Scientist: The target is a DUF3291 domain-containing protein, with this sequence: MADAKMHLAELNVGRLAAPTDDPRVAEFMENLDRINGLGKRMPGFVWMMEGSGEPGTGNTEAKIDGDPLYVSNLTVWESVETLEQFVWGTVHKQFYARRQEWFEVLGEMHFVMWWVPVGHKPTLDEALERLEYLKAHGDSDHAFGWAHLTNASKWKDNRCAPVAAE

The starting minibinder is: QLLSEREFLRLLRRWAQRQLDAVHAAYEASRAAAGDDEDDENAMTERELFAYEEEVQDRAYRMLRAYREERRRRRRR

The predicted pose of the binder on its target:
Amino acid sequence: MADAKMHLAELNVGRLAAPTDDPRVAEFMENLDRINGLGKRMPGFVWMMEGSGEPGTGNTEAKIDGDPLYVSNLTVWESVETLEQFVWGTVHKQFYARRQEWFEVLGEMHFVMWWVPVGHKPTLDEALERLEYLKAHGDSDHAFGWAHLTNASKWKDNRCAPVAAE
Amino acid sequence: QLLSEREFLRLLRRWAQRQLDAVHAAYEASRAAAGDDEDDENAMTERELFAYEEEVQDRAYRMLRAYREERRRRRRR
């Protein structure tokens, strides 16, 4: 672990279930833009990857795999605590309140965090490498989710049962 | 028999909703039991809640991906 001060990078990637001209997807994208605006005002916010600036496009211009339905959000925060405060106060409330709607607007969702030196602004390619690393290896200091930042062993034995096929 | 995608998504959403409701109920119960004791090691933290919510989403996505791969495989037959 370096003694140099580090910031926390975070990537969300989702795949929209329908194009942005679908009313439910459009509403989701407008809410995402509003949440991103609130995030920029939070204590401890450092940087966000800029999008096209068009409503409903998310905050990245680059398309993942050339697929126009992928949207991503890439941010940098001073610490886990500052990201946590933002998530608790805004993102979590929207997520839980609208839990019935998630799979109507998003067919995929992925999340990864990693440490970056102060001043570093990650690229989307860097973020996608961290995401693929997390998928391949699980939590590590290279790429992690929330469980890496907690004592996650308490609840892993209560894993969710698979959805019945029949 | 493979469910239609509409039927599969309905069941997946119901499953995910039940898991998220159970996680939140456990969170609320643990906070109520802890009262004002912020250092209670048995109380679920917000990070632990986020971790469990993330696991529910990851499992739902894996099930949806597996369903779509199987449906795609059957179309090629």
């Amino acid at each position: 672990m370096a003694d140099a001060k580090m910031h926390l990078a975070e990537l969300n990637v989702g795949r929209l279930a329908a194009p942005t001209d679908d009313p439910r997807v459009a509403e989701f994208m407008e809410n995402l833009d509003r949440i991103n605006g609130l995030g920029k005002r939070m204590p401890g916010f450092v940087w966000m990857m800029e999008g096209s600036g068009e409503p409903g496009t998310g905050n990245t211009e680059a398309k993942i795999d050339g697929d126009p339905l992928y949207v991503s959000n890439l941010t940098v925060w001073e610490s886990v605590e500052t990201l946590e405060q933002f998530v608790w106060g805004t993102v979590h409330k929207q997520f839980y309140a609208r839990r019935q709607e998630w799979f109507e607007v998003l067919g995929e969702m992925h999340f990864v965090m990693w440490w970056v030196p102060v001043g570093h602004k990650p690229t989307l390619d860097e973020a996608l490498e961290r995401l693929e690393y997390l998928k391949a290896h699980g939590d590590s200091d290279h790429a992690f989710g929330w469980a890496h930042l907690t004592n996650a062993s308490k609840w892993k034995d209560n894993r969710c049962a698979p959805v019945a096929a029949e | 028999q493979l469910l239609s995608e509409r039927e599969f998504l309905r069941l997946l959403r119901r499953w995910a909703q039940r898991q998220l409701d159970a996680v939140h109920a456990a969170y609320e119960a643990s906070r109520a039991a802890a009262g004002d004791d912020e250092d209670d090691e048995n109380a679920m933290t917000e990070r632990e809640l986020f971790a469990y919510e993330e696991e529910v989403q990851d499992r739902a996505y894996r099930m949806l991906r597996a369903y779509r791969e199987e449906r795609r495989r059957r179309r090629r037959r």

Colleague: Every structure here is a computed model, and every binding outcome is a prediction rather than a measurement.

Scientist: Would R47P together with E54R make the binder better?

Colleague: Probably not; it looks worse. Both sit on the binder's second helix. R47 forms salt bridges with target E81 and E84, while E54 hydrogen-bonds to the backbone of target W146. The variant has no reliably modelled placement. Proline removes a charge and can distort a helix, and E54R reverses a charge, so either could be responsible.

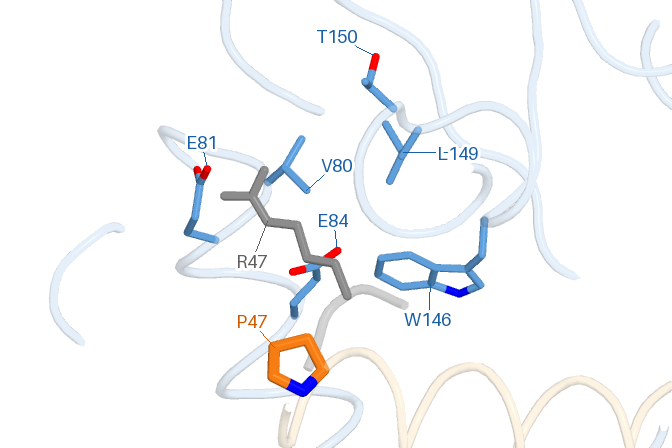
R47P is shown with the old side chain gray, the new one orange, and target residues including E81, E84 and W146 blue. These views use one predicted model apiece and draw its polar contacts as dashes; the text counts only contacts that most of the models share.

Scientist: Say we make just R47K. Gain, loss, or no real change in binding?

Colleague: A predicted loss. Besides its salt bridges, arginine rests against target V80, E84 and W146. Lysine keeps the charge, yet the binder's position becomes uncertain. That suggests arginine's longer reach and broad, flat tip matter too.

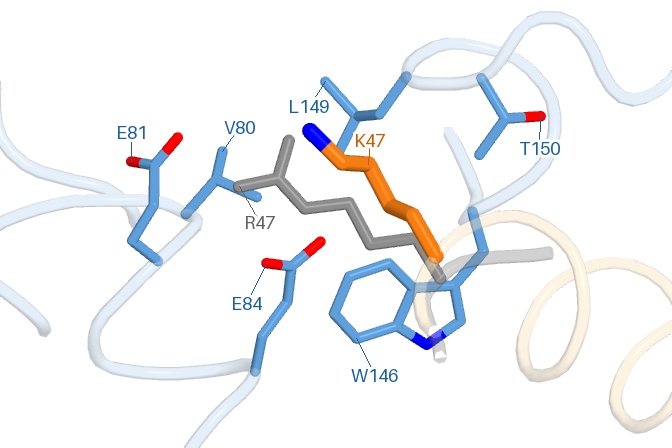
R47K is shown with target V80, E81, E84 and W146.

Scientist: Is the H24Q, F50V variant expected to keep, gain or lose binding?

Colleague: It is likely to lose a great deal. H24, on the binder's first helix, hydrogen-bonds to target H92 and touches Y96. Binder F50 nestles among target E84, V87, W88, H92 and W146. No dependable complex emerges for the variant. Valine may underfill that pocket, but this trial cannot separate the swaps.

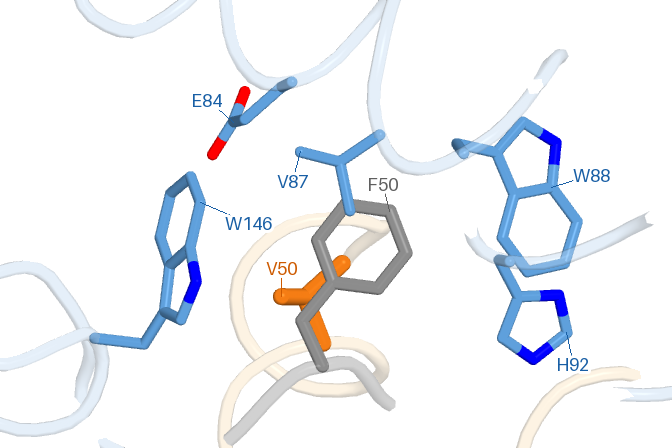
F50V is shown among target V87, W88, H92 and W146.

Scientist: Would F50W alone improve the binder?

Colleague: Probably not; it looks far worse. The model cannot place this binder with confidence. Tryptophan is aromatic like phenylalanine, but its double ring may be too bulky for the space bounded by target V87, W88, H92 and W146.

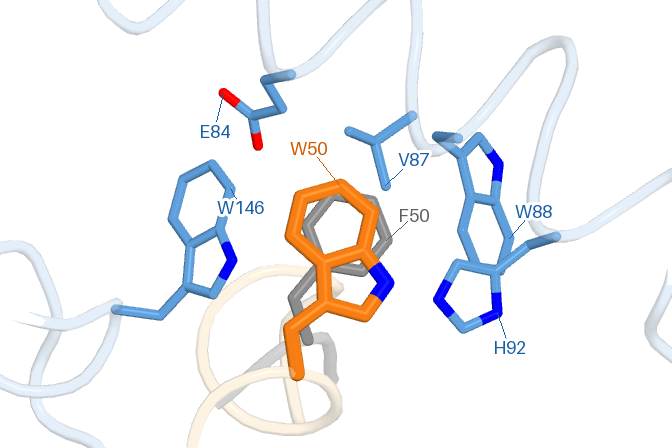
F50W is shown among target V87, W88, H92 and W146.

Scientist: Say we introduce L49K. Gain, loss, or no real change?

Colleague: A large predicted loss. L49, on the binder's second helix, lies against target W88, and with lysine there is no convincing docked arrangement. A branched hydrophobic side chain probably covers that ring better than a flexible one whose charged end needs water.

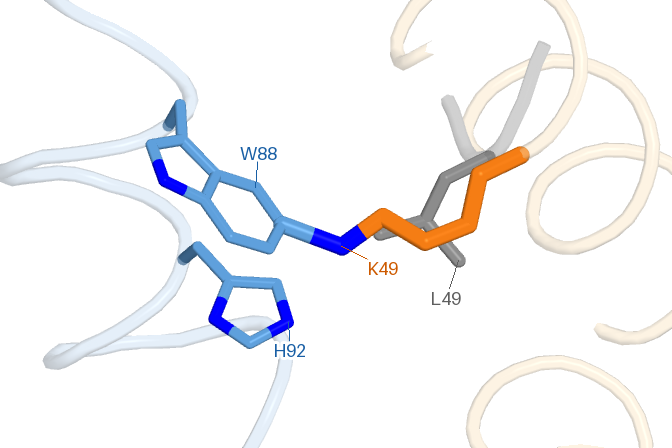
L49K is shown beside target W88 and H92.

Scientist: Should R47K with R59Q keep, gain or lose binding?

Colleague: It is expected to lose heavily. The arginine bridging target E81 and E84 is replaced, and the new contacts cannot be trusted. R47K alone costs less, hinting that R59Q adds harm. Binder R59 has no stable contact with the target, though, so the contacts don't explain the difference.

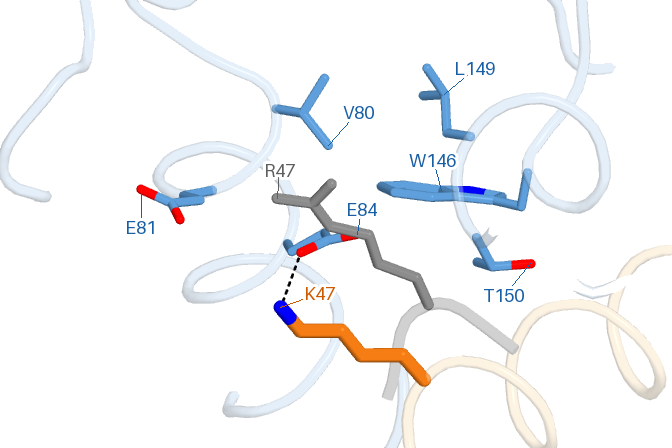
R47K is shown near target E81, E84, W146 and L149.

Scientist: Would H24L plus A51E make a better binder?

Colleague: Probably not; it looks much worse. Leucine cannot reproduce histidine's hydrogen bond to target H92. Binder A51 fits against target W146 and A147, where a larger, charged side chain may be hard to accommodate. With two swaps and no reliable pose, neither can be singled out.

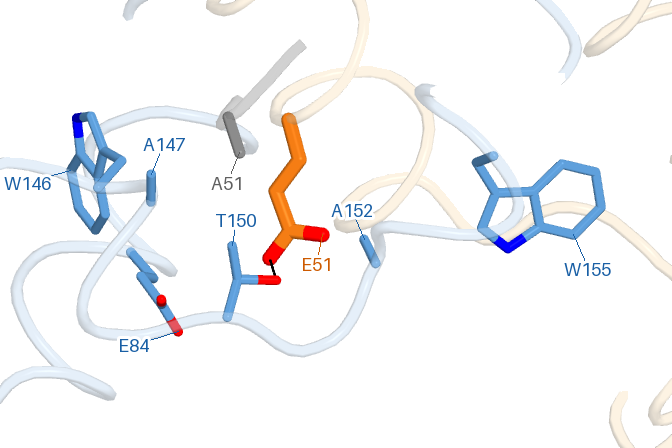
A51E is shown with target W146, A147, T150 and W155.

Scientist: Suppose we make Q17V. Gain, loss, or no real change?

Colleague: A predicted gain, and it becomes the baseline. Q17, on the binder's first helix, lies against target R99 and Q100 and hydrogen-bonds to Q100. Valine gives up the bond but still touches both, perhaps suiting the nonpolar stretches of those side chains. Elsewhere, binder M44 now meets target W155, and binder Q19 and Y52 hydrogen-bond to the backbones of target A161 and W155, respectively.

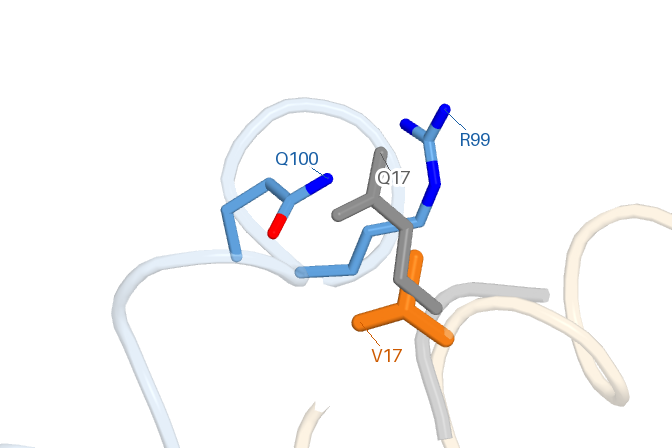
Q17V is shown beside target R99 and Q100.

Scientist: With V17 in place, is D21V expected to keep, gain or lose binding?

Colleague: It is likely to lose a lot. Binder D21 makes a hydrogen bond to target Y96 and a salt bridge with target R99. Valine can make neither, and the complex becomes uncertain. Just one helical turn from position 17, polar pairing appears to be important.

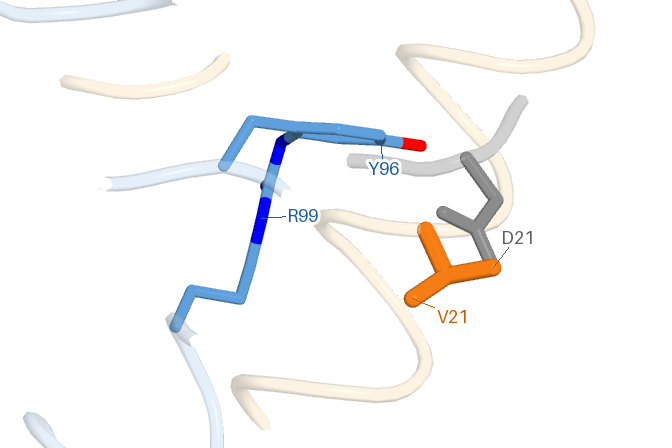
D21V is shown beside target Y96 and R99.

Scientist: Would Y61G make the binder better?

Colleague: Probably not; it looks unchanged. In the baseline, this second-helix tyrosine touches target W102, G107, E108 and M109. Glycine makes no lasting contact, but binder R68 gains a salt bridge with target E108, which may compensate. The baseline keeps Y61.

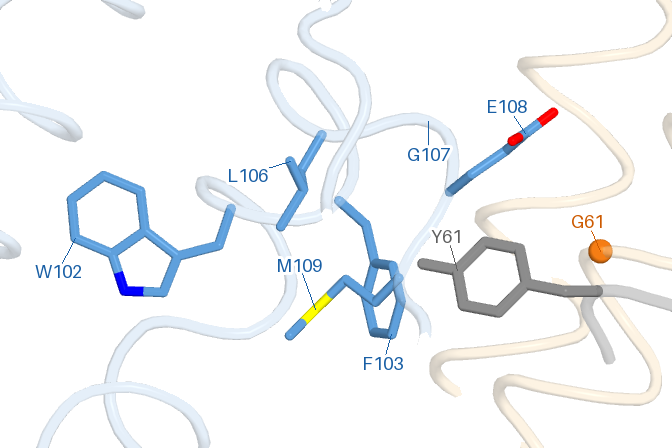
Y61G is shown with target W102, G107, E108 and M109.

Scientist: Say we put in V17E. Gain, loss, or no real change?

Colleague: A loss, by prediction. Valine contacts target R99 and Q100, whereas glutamate retains only Q100 and forms no salt bridge with R99 despite the opposite charge. This fits a preference for compact, nonpolar packing here.

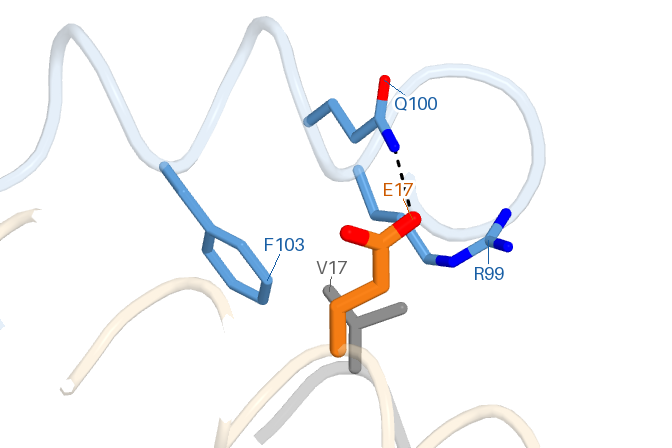
V17E is shown with target R99, Q100 and F103.

Scientist: Is R47E likely to keep, gain or lose binding?

Colleague: It is expected to lose binding. Glutamate still touches target E84 and W146, but both salt bridges vanish, and its negative charge probably repels E84. Binder W15, Q19 and E41 also lose contacts near the target's C-terminal end. New ones, from binder L20 to target W102 and binder Y61 to the backbone of target L106, apparently don't make up for that.

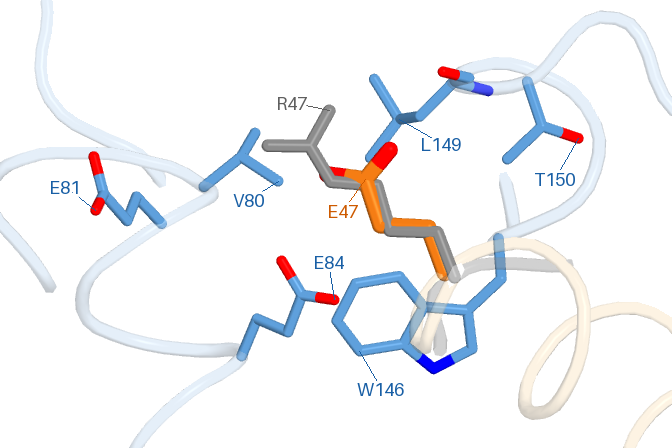
R47E is shown with target E81, E84 and W146.

Scientist: Would L20Y improve the binder?

Colleague: Probably, yes; it is predicted to bind better and joins V17 in the baseline. On the first helix, leucine touches target R99, while tyrosine reaches target F95, Y96 and F103. Its ring plausibly suits that aromatic cluster. Binder R13 also gains a hydrogen bond to the backbone of target F103, binder E54 meets target F111, and binder R68 pairs with target E108, although the bond from binder Q19 to target A161 goes.

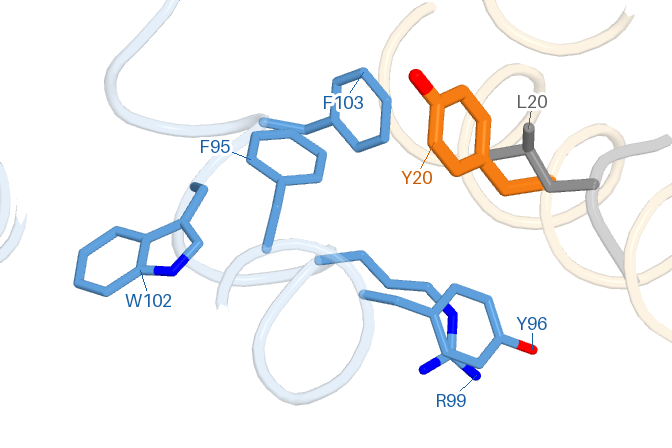
L20Y is shown among target F95, Y96, R99 and F103.

Scientist: Say we add R47Y to that. Gain, loss, or no real change?

Colleague: A large computed loss. Here R47 bridges target E81 and E84, lies against W146 and L149, and hydrogen-bonds to the L149 backbone. With tyrosine, the model finds no trustworthy fit. A neutral ring presumably cannot replace that combination of charge and hydrogen bonding.

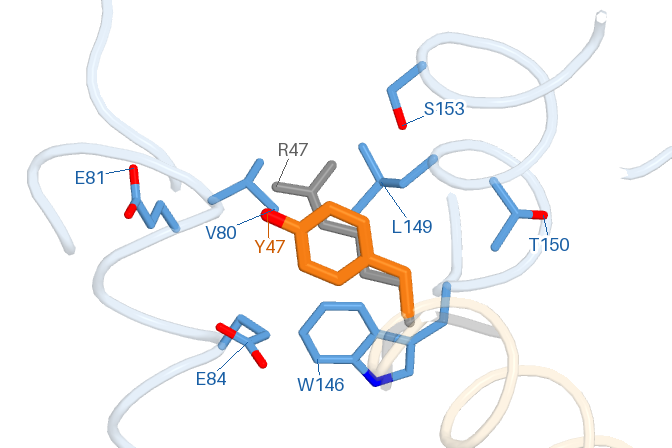
R47Y is shown with target E81, E84, W146 and L149.

Scientist: Is F50L with E54Q expected to keep, gain or lose binding?

Colleague: It is predicted to gain, and both swaps enter the baseline. Leucine keeps phenylalanine's contacts with target V87, W88, H92 and W146, and neighbouring binder L49 now reaches H92. Glutamine retains the hydrogen bond to the backbone of target W146 and adds one to that of F111, though it no longer packs against G145 or W146. Its amide can both donate and accept hydrogen bonds, which may suit this exposed backbone. Neither swap is tested alone, so the credit stays with the pair.

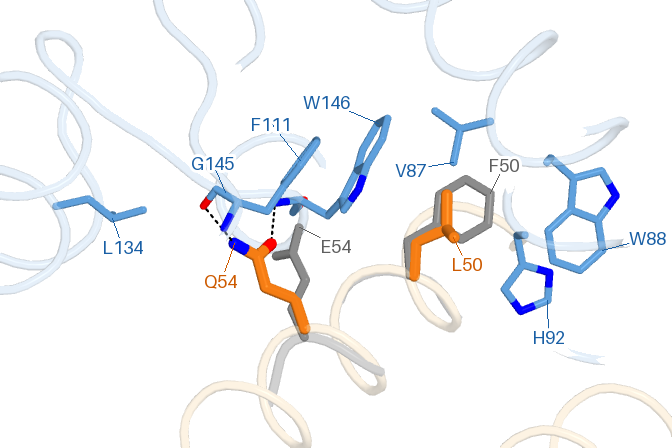
F50L and E54Q are shown with target V87, W88, H92, F111 and W146.

Scientist: Would H24M with R47H make the binder better?

Colleague: Probably not; it looks worse. Methionine touches target W88 and Y96 but drops the hydrogen bond to H92, and binder L50 loses touch with H92 as well. Histidine at 47 hydrogen-bonds to target E84 and stays against W146 and L149, but forms neither salt bridge. Lost polar contacts at either site could account for the result.

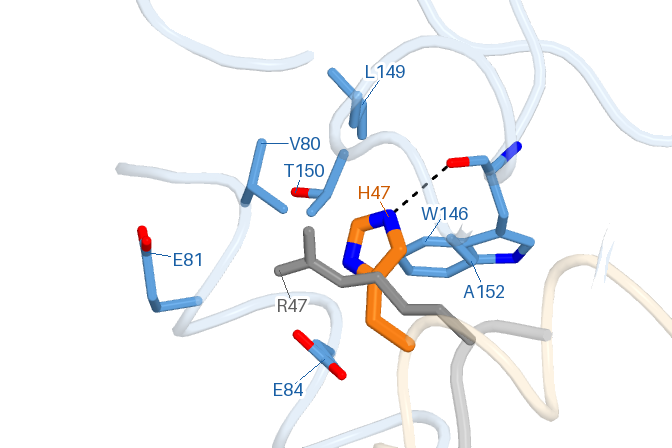
R47H is shown with target E81, E84, W146, L149 and T150.

Scientist: Suppose we combine V17S and Q54D. Gain, loss, or no real change?

Colleague: A large predicted loss. Serine hydrogen-bonds to target Q100 but gives up valine's packing against R99, Q100 and F103. Aspartate only grazes target F111, G145 and W146, and both of glutamine's backbone bonds disappear, perhaps because it is shorter and cannot donate a hydrogen bond. Binder L49 also parts from target H92. Both swaps may contribute.

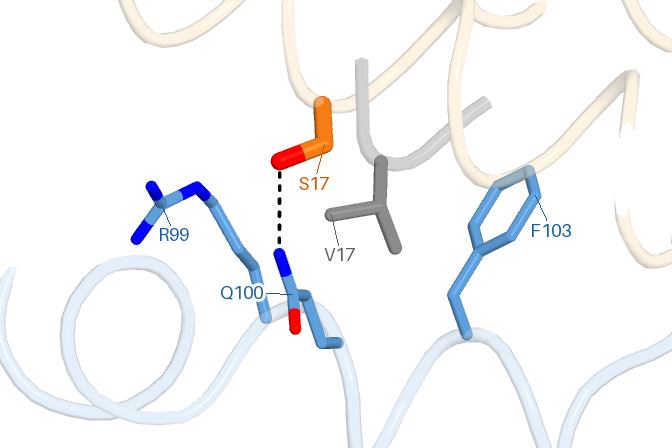
V17S is shown with target R99, Q100 and F103.

Scientist: Should Y20L with R31A keep, gain or lose binding?

Colleague: It is expected to lose binding. Leucine still touches target F95 and F103 but trades Y96 for R99, while binder H24 gains packing against target H92. Binder position 31 has no steady partner before or after. Losing the tyrosine is the likelier cause, given the earlier L20Y trial, although R31A cannot be excluded.

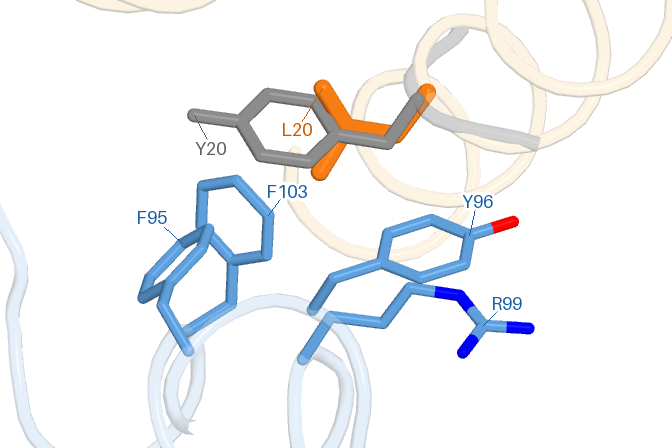
Y20L is shown among target F95, Y96, R99 and F103.

Scientist: Which design comes out best overall?

Colleague: The one carrying Q17V, L20Y, F50L and E54Q. It is predicted to be far better than the start, with a confidently modelled interface. Its sequence is: QLLSEREFLRLLRRWAVRQYDAVHAAYEASRAAAGDDEDDENAMTERELLAYEQEVQDRAYRMLRAYREERRRRRRR

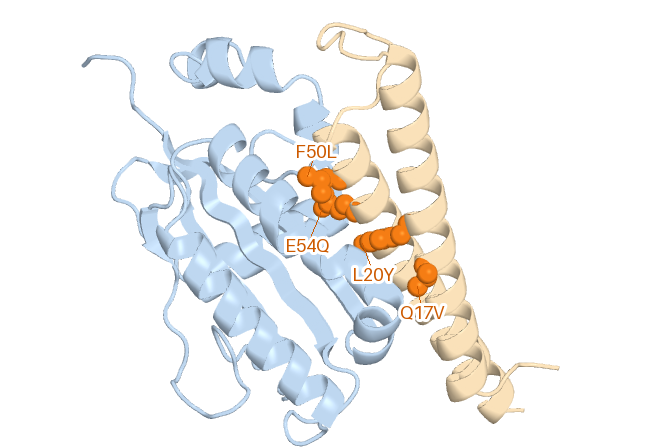
The final complex is shown with the target pale blue, the binder pale orange, and side chains that differ from the start as orange spheres.

Scientist: What does this target want from a binder?

Colleague: The predictions favor two helices that combine hydrophobic packing with well-placed polar contacts. On the first, they favor a compact nonpolar residue at 17 against target R99 and Q100, and tyrosine at 20 among target F95, Y96 and F103. Aspartate at 21 pairs with target Y96 and R99. Histidine at 24 bonds to target H92 and seems worth keeping, though it is never changed alone.

On the second helix, they favor arginine at 47 facing target E81 and E84, and leucine at 49 against target W88. Leucine at 50 in the pocket by target W88 and W146 is favored together with glutamine at 54, which bonds to the target backbone at F111 and W146. A small residue at 51 is a more tentative preference, and position 61 tolerates losing its side chain.

The predictions argue against replacing binder R47, even with lysine, and against tryptophan at 50, glutamate at 17, lysine at 49, or giving up the polar contacts at 21.